Mutating a minibinder against a DUF2480 family protein

The target was a DUF2480 family protein from a Bacteroidota bacterium.

Target sequence: MTVAQKVVGSNPTTRPVEAPLNKVEAAGLLTIDLEKLLPLPPLQAFDIAVFLEEGLLLREKPFRQALEKHDWKAYTGCAVAIYTSTDAIIPPWAYLLIGKYLTPYAAYYAVCRPEELPDRYRLDHMEKLDWAAYTHKRLLLRGCASVSPAVLTEFFRRAMPYAQLIFYGEACSSVPLYKKGKL

Starting binder sequence: GMSEEEKEKRMEKLKSILFQQFLQILQYLNEKQGDELMDVYFDMMQTITLDQAEKAVELFGKFLPLIQKEGKATDKEFNAFIKGIEKIMQ

Computed backbone of the complex, before any changes:
């Protein structure tokens, strides 16, 4: 082992990128990366239209039989968007039956278009965060192209009653947003 | 002189430098010092002008090597740094 290299070089302040969090948290700034705090599971879609006769008609018995044969285990650990790609009117019980089959396997499911699923997942899981843990914390909320304004805003709304101070940052800039005790 | 577009680009660059300096400085501060700097930095960035940003980058740039060399900021050094910020922002 090269003892001198560990002793001489290790400038604690340059061990930075991996988790500036360790040293920055000691100074009291908590970096919030919503992609990492609310990671998306694998995303899948369930298109009810595949089960419609002639693209228009859902018949109960054939529908039930097709669902019984469907490979539901393929959704294990996934978030699933339940939707229809056609204009057919889907009876509510059909959505509920699909939910029954997904529940043992899917990590999450919602009736929404596939492109809406990331936001639905994150917004629903936002409530489960330990918000009280942010009490008196100073936050750097980092923006990211993959995280929508809706998700960012909801985090901010829920954090504000607890946090002492919130910055917003993208890349190398910061914007002061809120400091407790100031209007 | 500078055009308004040039001033805006310069301000963006200076704010980027200041933010990096701020993060680096925080790594050498104890919790009390860090709390104070974050509070002061928050207020500074709300109202900072281009001239103030130029001066702030210079101030942060002189402070950072000092505390890097020592591995920490003494209270005297830190308090002088904060007073320097306050003077710039007057």
């Amino acid at each position: 082992m090269t003892v001198a290299q560990k002793v001489v070089g290790s400038n604690p302040t340059t061990r930075p990128v991996e988790a500036p969090l360790n040293k920055v948290e000691a100074a009291g700034l908590l970096t919030i990366d919503l992609e990492k705090l609310l990671p998306l599971p694998p995303l899948q879609a369930f298109d009810i239209a595949v089960f419609l006769e002639e693209g228009l008609l859902l018949r109960e018995k054939p529908f039930r039989q097709a669902l019984e044969k469907h490979d539901w285990k393929a959704y294990t650990g996934c978030a699933v968007a339940i939707y229809t790609s056609t204009d057919a009117i889907i009876p509510p019980w059909a959505y509920l039956l699909i939910g029954k089959y997904l529940t043992p396997y899917a990590a999450y499911y919602a009736v929404c278009r596939p492109e809406e699923l990331p936001d639905r997942y994150r917004l629903d899981h936002m409530e489960k965060l330990d918000w009280a843990a942010y009490t008196h914390k100073r936050l750097l909320l980092r923006g990211c192209a993959s995280v929508s304004p809706a998700v960012l805003t909801e985090f901010f709304r829920r954090a504000m009653p607890y946090a002492q101070l919130i910055f917003y940052g993208e890349a190398c800039s910061s914007v002061p947003l809120y400091k407790k005790g100031k209007l | 002189g500078m055009s308004e577009e040039e001033k805006e680009k310069r301000m963006e660059k200076l704010k980027s430098i200041l933010f990096q300096q701020f993060l680096q400085i925080l790594q050498y501060l104890n919790e009390k010092q860090g709390d104070e700097l974050m509070d002061v930095y928050f207020d500074m960035m709300q109202t900072i002008t281009l001239d103030q940003a130029e001066k702030a980058v210079e101030l942060f740039g002189k402070f950072l090597p000092l505390i890097q060399k020592e591995g920490k900021a003494t209270d005297k050094e830190f308090n002088a740094f904060i007073k320097g910020i306050e003077k710039i922002m007057q």

All structures and binding outcomes described here were predicted by computation, and none was measured.

The first trial made the binder mutation Phe42Lys in the second helix. Phe42 lay against Leu165, Phe167 and the strand from Pro176 to Lys179 of the target. Judged against the starting design, the variant's predicted hold on the target was looser. It could not be placed reliably, probably because a flexible, charged side chain suited this largely nonpolar patch poorly. The starting design remained the current lead.

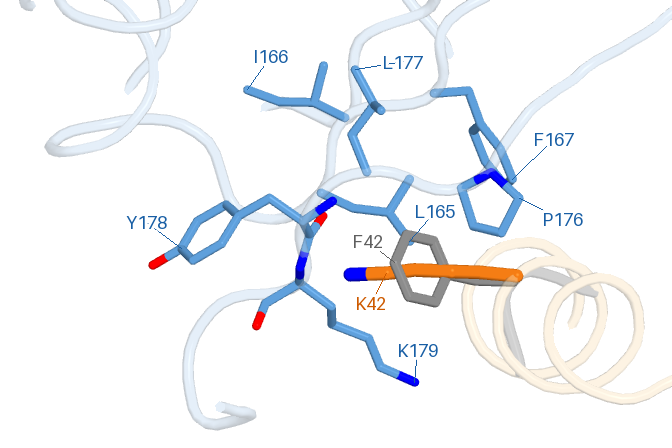
Phe42Lys laid onto the starting pose, with the old side chain in gray, the new one in orange, and target residues including Leu165, Phe167 and Pro176 in blue. The close-ups each come from a single predicted structure, whose polar contacts are dashed; the text goes by what most predictions agree on, which may be fewer bonds.

The next trial made Phe19Trp in the first helix, where the phenylalanine touched the target's Leu140, Cys172, Ser173 and Ser174. The model suggested that this mutation left affinity higher than before. The binder shifted its pose, and Trp19 kept Leu140 and both serines while exchanging Cys172 for Phe167. The larger ring may have filled this site more completely. The variant became the current lead.

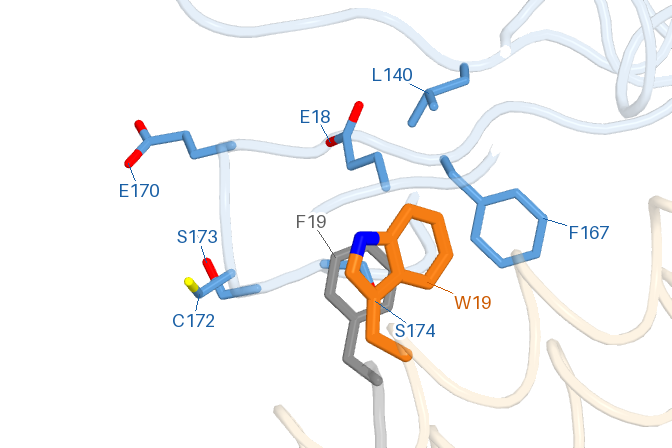
Phe19Trp with target residues including Leu140, Phe167, Ser173 and Ser174.

Phe42His replaced the ring that still rested on the target's Leu165, Phe167 and Pro176 to Lys179. With this mutation applied, predicted binding went down sharply. No dependable binding mode emerged. Histidine is aromatic but smaller and more polar than phenylalanine, so a ring alone was apparently insufficient. Phe42 was kept.

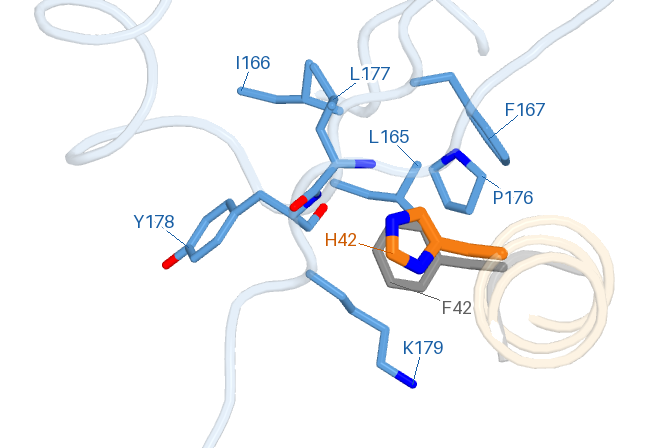
Phe42His with the target's Leu165, Phe167 and Pro176 to Lys179.

Gln27Glu altered a first-helix residue that touched Pro20 and Lys23 of the target. Binding was expected to stay level with the current lead. Glu27 retained only the Lys23 contact and formed no salt bridge there, which may explain why the added charge brought nothing. The mutation was not carried forward.

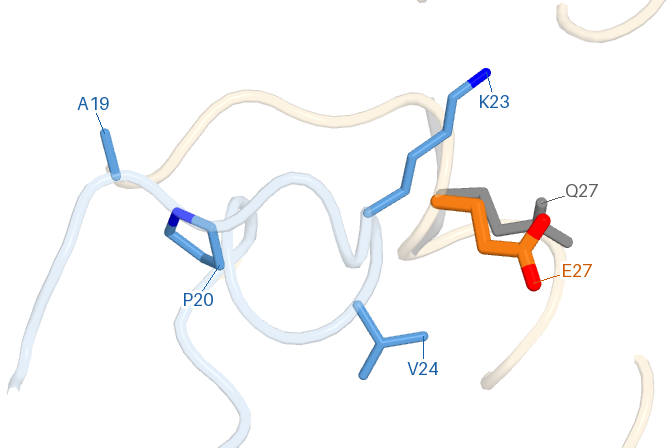
Gln27Glu near the target's Pro20, Lys23 and Val24.

Phe42Ile put a branched aliphatic side chain in place of the ring lying on the target's Leu165, Phe167 and neighboring strand. Judged against the current lead, the variant's modeled hold was far looser. Its position on the target was uncertain. Isoleucine is strongly hydrophobic, so the loss suggested that size and shape also mattered here. The lead was unchanged.

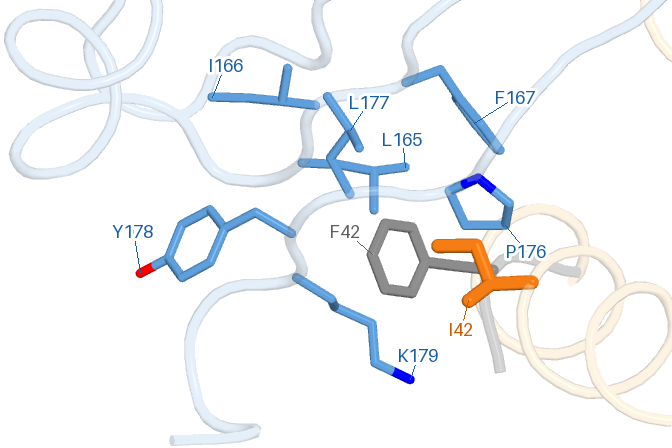
Phe42Ile with target residues including Leu165, Phe167 and Pro176.

Glu31Tyr changed a second-helix residue that only grazed the target's Ala26 and Ala27. The model left affinity about where it was. Tyr31 touched the target's Gly28 and made a backbone-to-backbone hydrogen bond with Ala26. Such a bond does not require a particular side chain, and the new contacts seemed too peripheral to matter. Glu31 stayed.

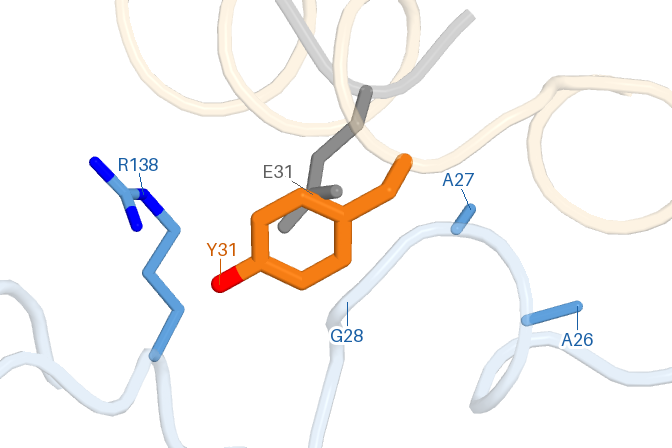
Glu31Tyr beside the target's Ala26, Ala27 and Gly28.

Phe42Leu offered a different aliphatic shape to the patch formed by the target's Leu165, Phe167 and Pro176 to Lys179. Predicted binding fell steeply, and the model again found no reliable placement. Together with lysine, histidine and isoleucine, this result suggested that the site needed a side chain that was at once broad, flat and nonpolar. Phe42 was retained.

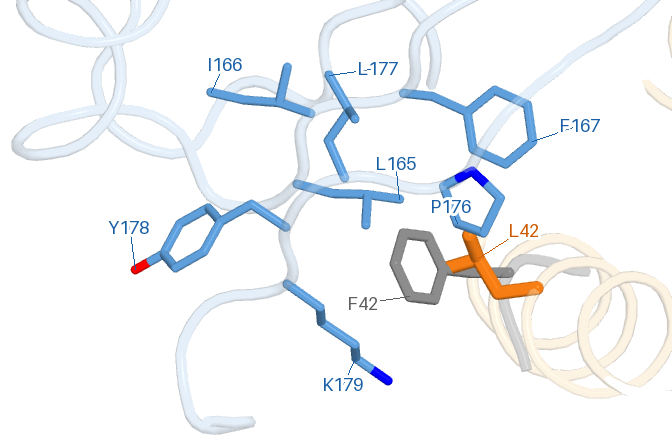
Phe42Leu with target residues including Leu165, Phe167 and Tyr178.

Gln68Lys lay in the third helix, where the glutamine made only a glancing contact with the target's Met1. Binding was expected to remain level with the current lead. Lys68 had no persistent contact, and a hydrogen bond from the binder's Gln20 to the backbone of the target's Ala171 disappeared. Neither interaction appeared to contribute much. The mutation was set aside.

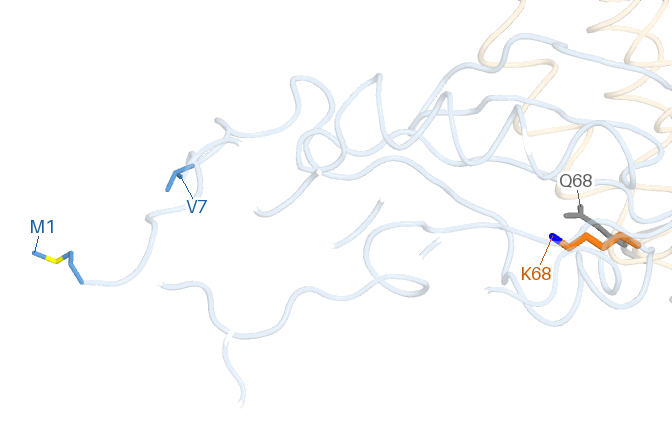
Gln68Lys near the target's Met1 and Val7.

Leu23Phe + Gln24His changed adjacent residues of the first helix. Leu23 lightly touched the target's Val24 and Leu29, while Gln24 brushed its Met1. The variant's predicted hold was looser than that of the current lead, and its binding mode was uncertain. A bulkier ring at position 23 might have crowded the interface, but neither mutation was tested alone, so the loss could not be assigned. Both were dropped.

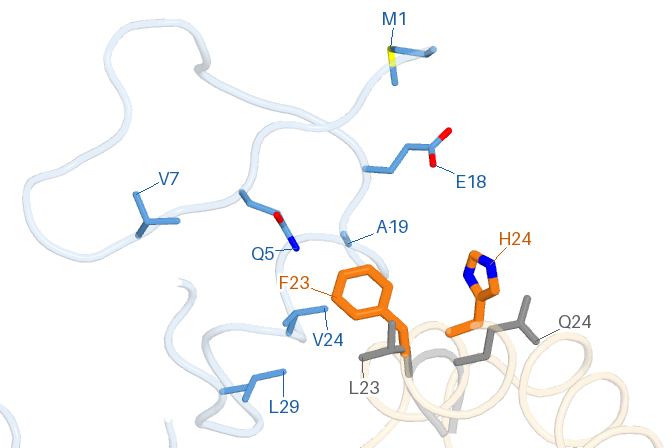
Leu23Phe + Gln24His with target residues including Met1, Val24 and Leu29.

Trp19Phe + Met38Phe combined a mutation in each of the first two helices. Trp19 touched the target's Leu140, Phe167, Ser173 and Ser174, and Met38 touched its Gly28, Leu29, Arg138 and Phe167. The model suggested that the pair left affinity roughly unchanged.

Phe19 now met the target's Ala19, Leu29 and Cys172 to Ser174, while Phe38 met its Leu29, Arg138 and Leu165. The binder's Leu23 settled against Val24 and Ala27 of the target, its Gln27 moved from Lys23 to Ala26, and its Asp35 lost packing against Arg138. Since tryptophan had earlier been favored at position 19, Phe38 may have offset the reversion, although no variant isolated its effect. The lead kept Trp19 and Met38.

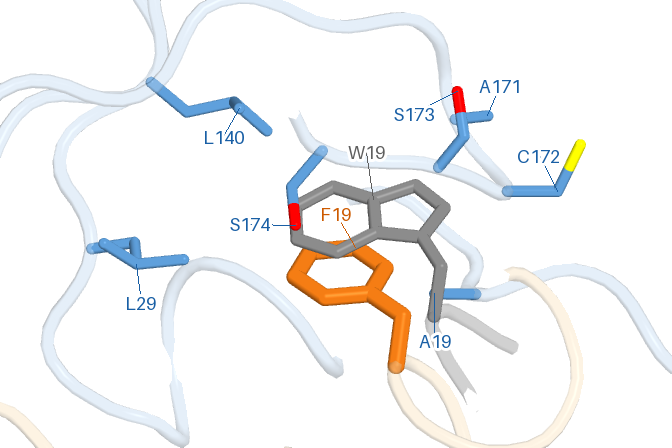
Trp19Phe, from the paired mutation, with target residues including Ala19, Leu29 and Cys172 to Ser174.

Asp35Glu lengthened a second-helix side chain that lay against the target's Arg138 and formed a salt bridge with it. With this mutation applied, predicted binding went up substantially. Glu35 made the same kinds of contact with the same arginine, so the contacts alone did not explain the gain. The extra methylene may have let the charges meet with better geometry. This variant became the current lead.

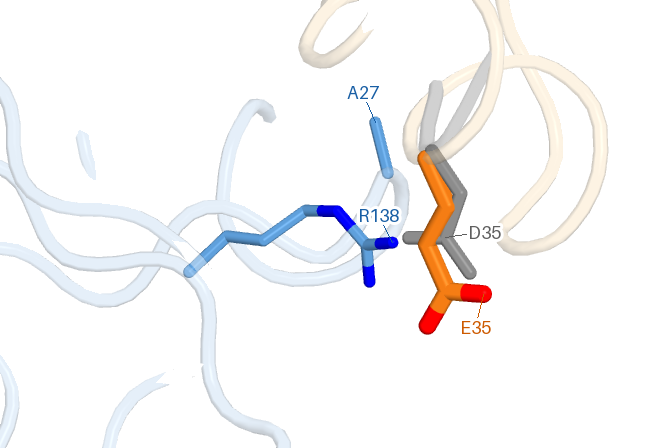
Asp35Glu with the target's Arg138 and Ala27.

Tyr41Asn replaced a second-helix ring that rested against the target's Phe167. Binding was expected to decrease relative to the current lead. Asn41 scarcely reached Phe167, and the likely cost was the loss of aromatic packing, which a short, polar amide could not supply. Tyr41 was kept.

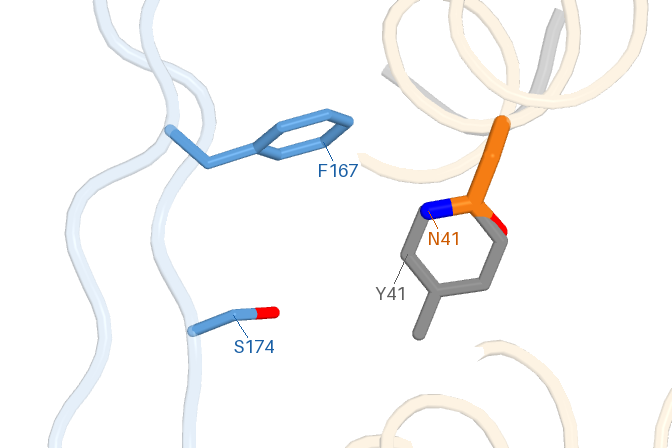
Tyr41Asn with the target's Phe167 and Ser174.

Arg10Lys exchanged basic residues at a first-helix position with no lasting target contact. The variant's predicted hold was neither firmer nor looser than that of the current lead. Lys10 also stayed clear of the target, as suited a conservative change outside the interface. The lead was unchanged.

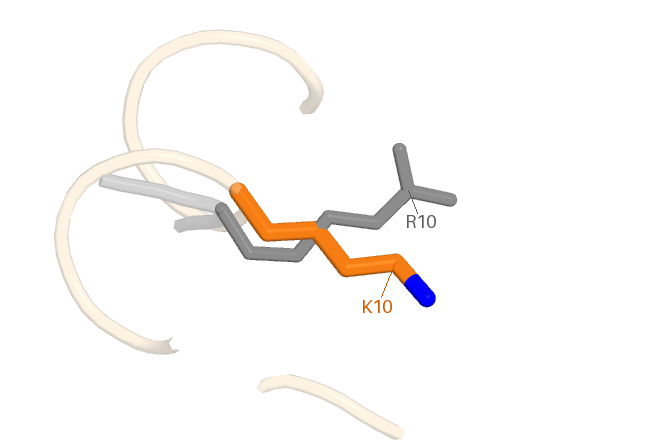
Arg10Lys, with no target residue close enough to be drawn.

Ala56Val enlarged a third-helix residue that made no regular contact with the target. The model again left affinity about where it was. Val56 gained no contact, and a backbone hydrogen bond between the binder's Asp39 and the target's Lys179 was lost, apparently at little cost. The mutation was not adopted.

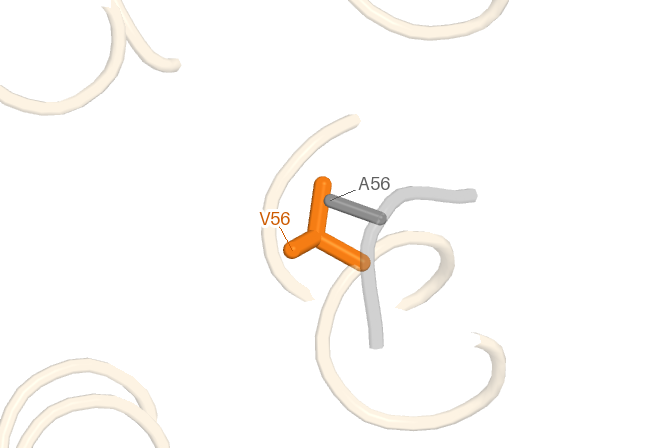
Ala56Val, with no target residue near enough to be shown.

Arg10Lys + Met38Ile paired a residue away from the interface with one that touched the target's Gly28, Leu29, Arg138 and Phe167. With both applied, predicted binding went up. Lys10 still made no steady contact, while Ile38 kept Gly28, Leu29 and Arg138 and exchanged Phe167 for Leu165. The binder's Phe22 lost its contact with the target's Phe167, and its Asp39 lost the backbone hydrogen bond to Lys179.

Because Arg10Lys alone had been neutral on the same lead, Met38Ile probably supplied the gain. The more rigid, branched side chain may have fitted better between the target's leucines. Both mutations entered the current lead.

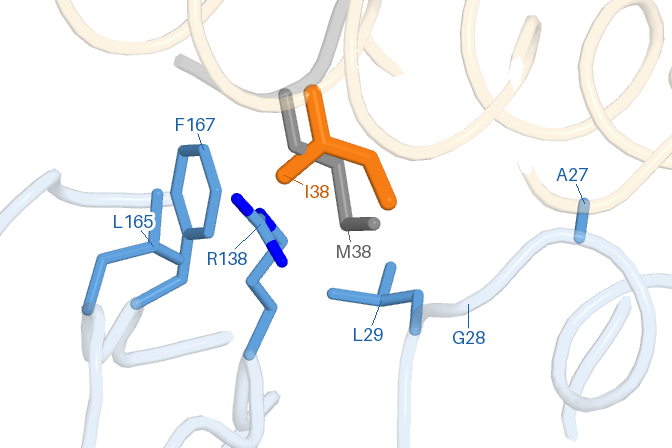
Met38Ile, from the paired mutation, with target residues including Gly28, Leu29, Arg138 and Leu165.

Leu29Met changed a loop residue of the binder that only skimmed the target's Ala27. Binding was expected to stay level with the current lead. Met29 made the same faint contact, suggesting that this edge position had little to gain from another nonpolar side chain. The binder's Leu29 was retained.

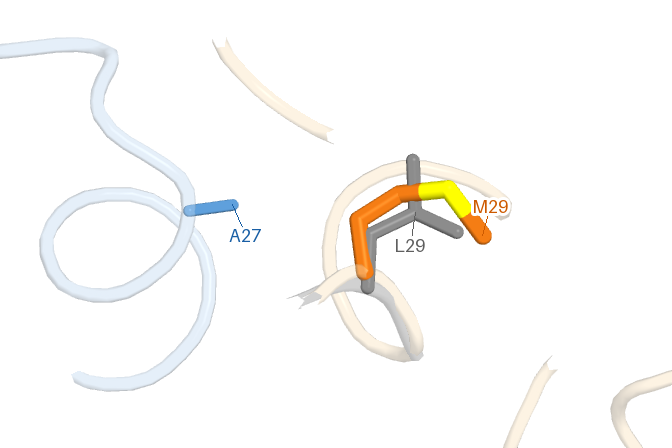
Leu29Met beside the target's Ala27.

The best design overall carried Arg10Lys + Phe19Trp + Asp35Glu + Met38Ile. It was predicted to bind far better than the starting design, and its interface was modeled with confidence.

Final binder sequence: GMSEEEKEKKMEKLKSILWQQFLQILQYLNEKQGEELIDVYFDMMQTITLDQAEKAVELFGKFLPLIQKEGKATDKEFNAFIKGIEKIMQ

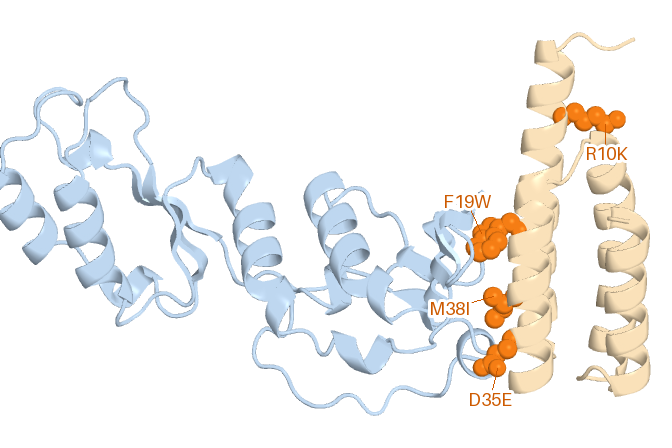
The final complex, with the target in pale blue, the binder in pale orange, and side chains that differ from the start as orange spheres.

The predictions favored a binder whose first two helices presented well-fitted nonpolar side chains, with acidic residues alongside. Position 42 preferred phenylalanine over every alternative tried against the target's Leu165, Phe167 and Pro176 to Lys179, and tyrosine at position 41 supplied further aromatic packing on Phe167. Position 19 favored tryptophan, which in the final model lay against the target's Leu140 and Cys172 to Ser174 and hydrogen bonded to the Ser173 backbone. Isoleucine appeared to suit position 38, between the target's Leu29 and Leu165, and glutamate was strongly preferred to aspartate at position 35, opposite Arg138.

In the final model, the binder's Asp39 and Asp43 also formed salt bridges with the target's Arg138 and Lys179, respectively, its Ser16 hydrogen bonded to the Cys172 backbone, and its Leu26 touched Ala27 and Leu29, although none of these binder positions was varied. The mutations tried singly at binder positions 10, 27, 29, 31, 56 and 68 made little predicted difference. What the predictions disfavored was the combination Leu23Phe + Gln24His, a small polar residue at position 41 and, above all, a charged, polar or aliphatic replacement for Phe42.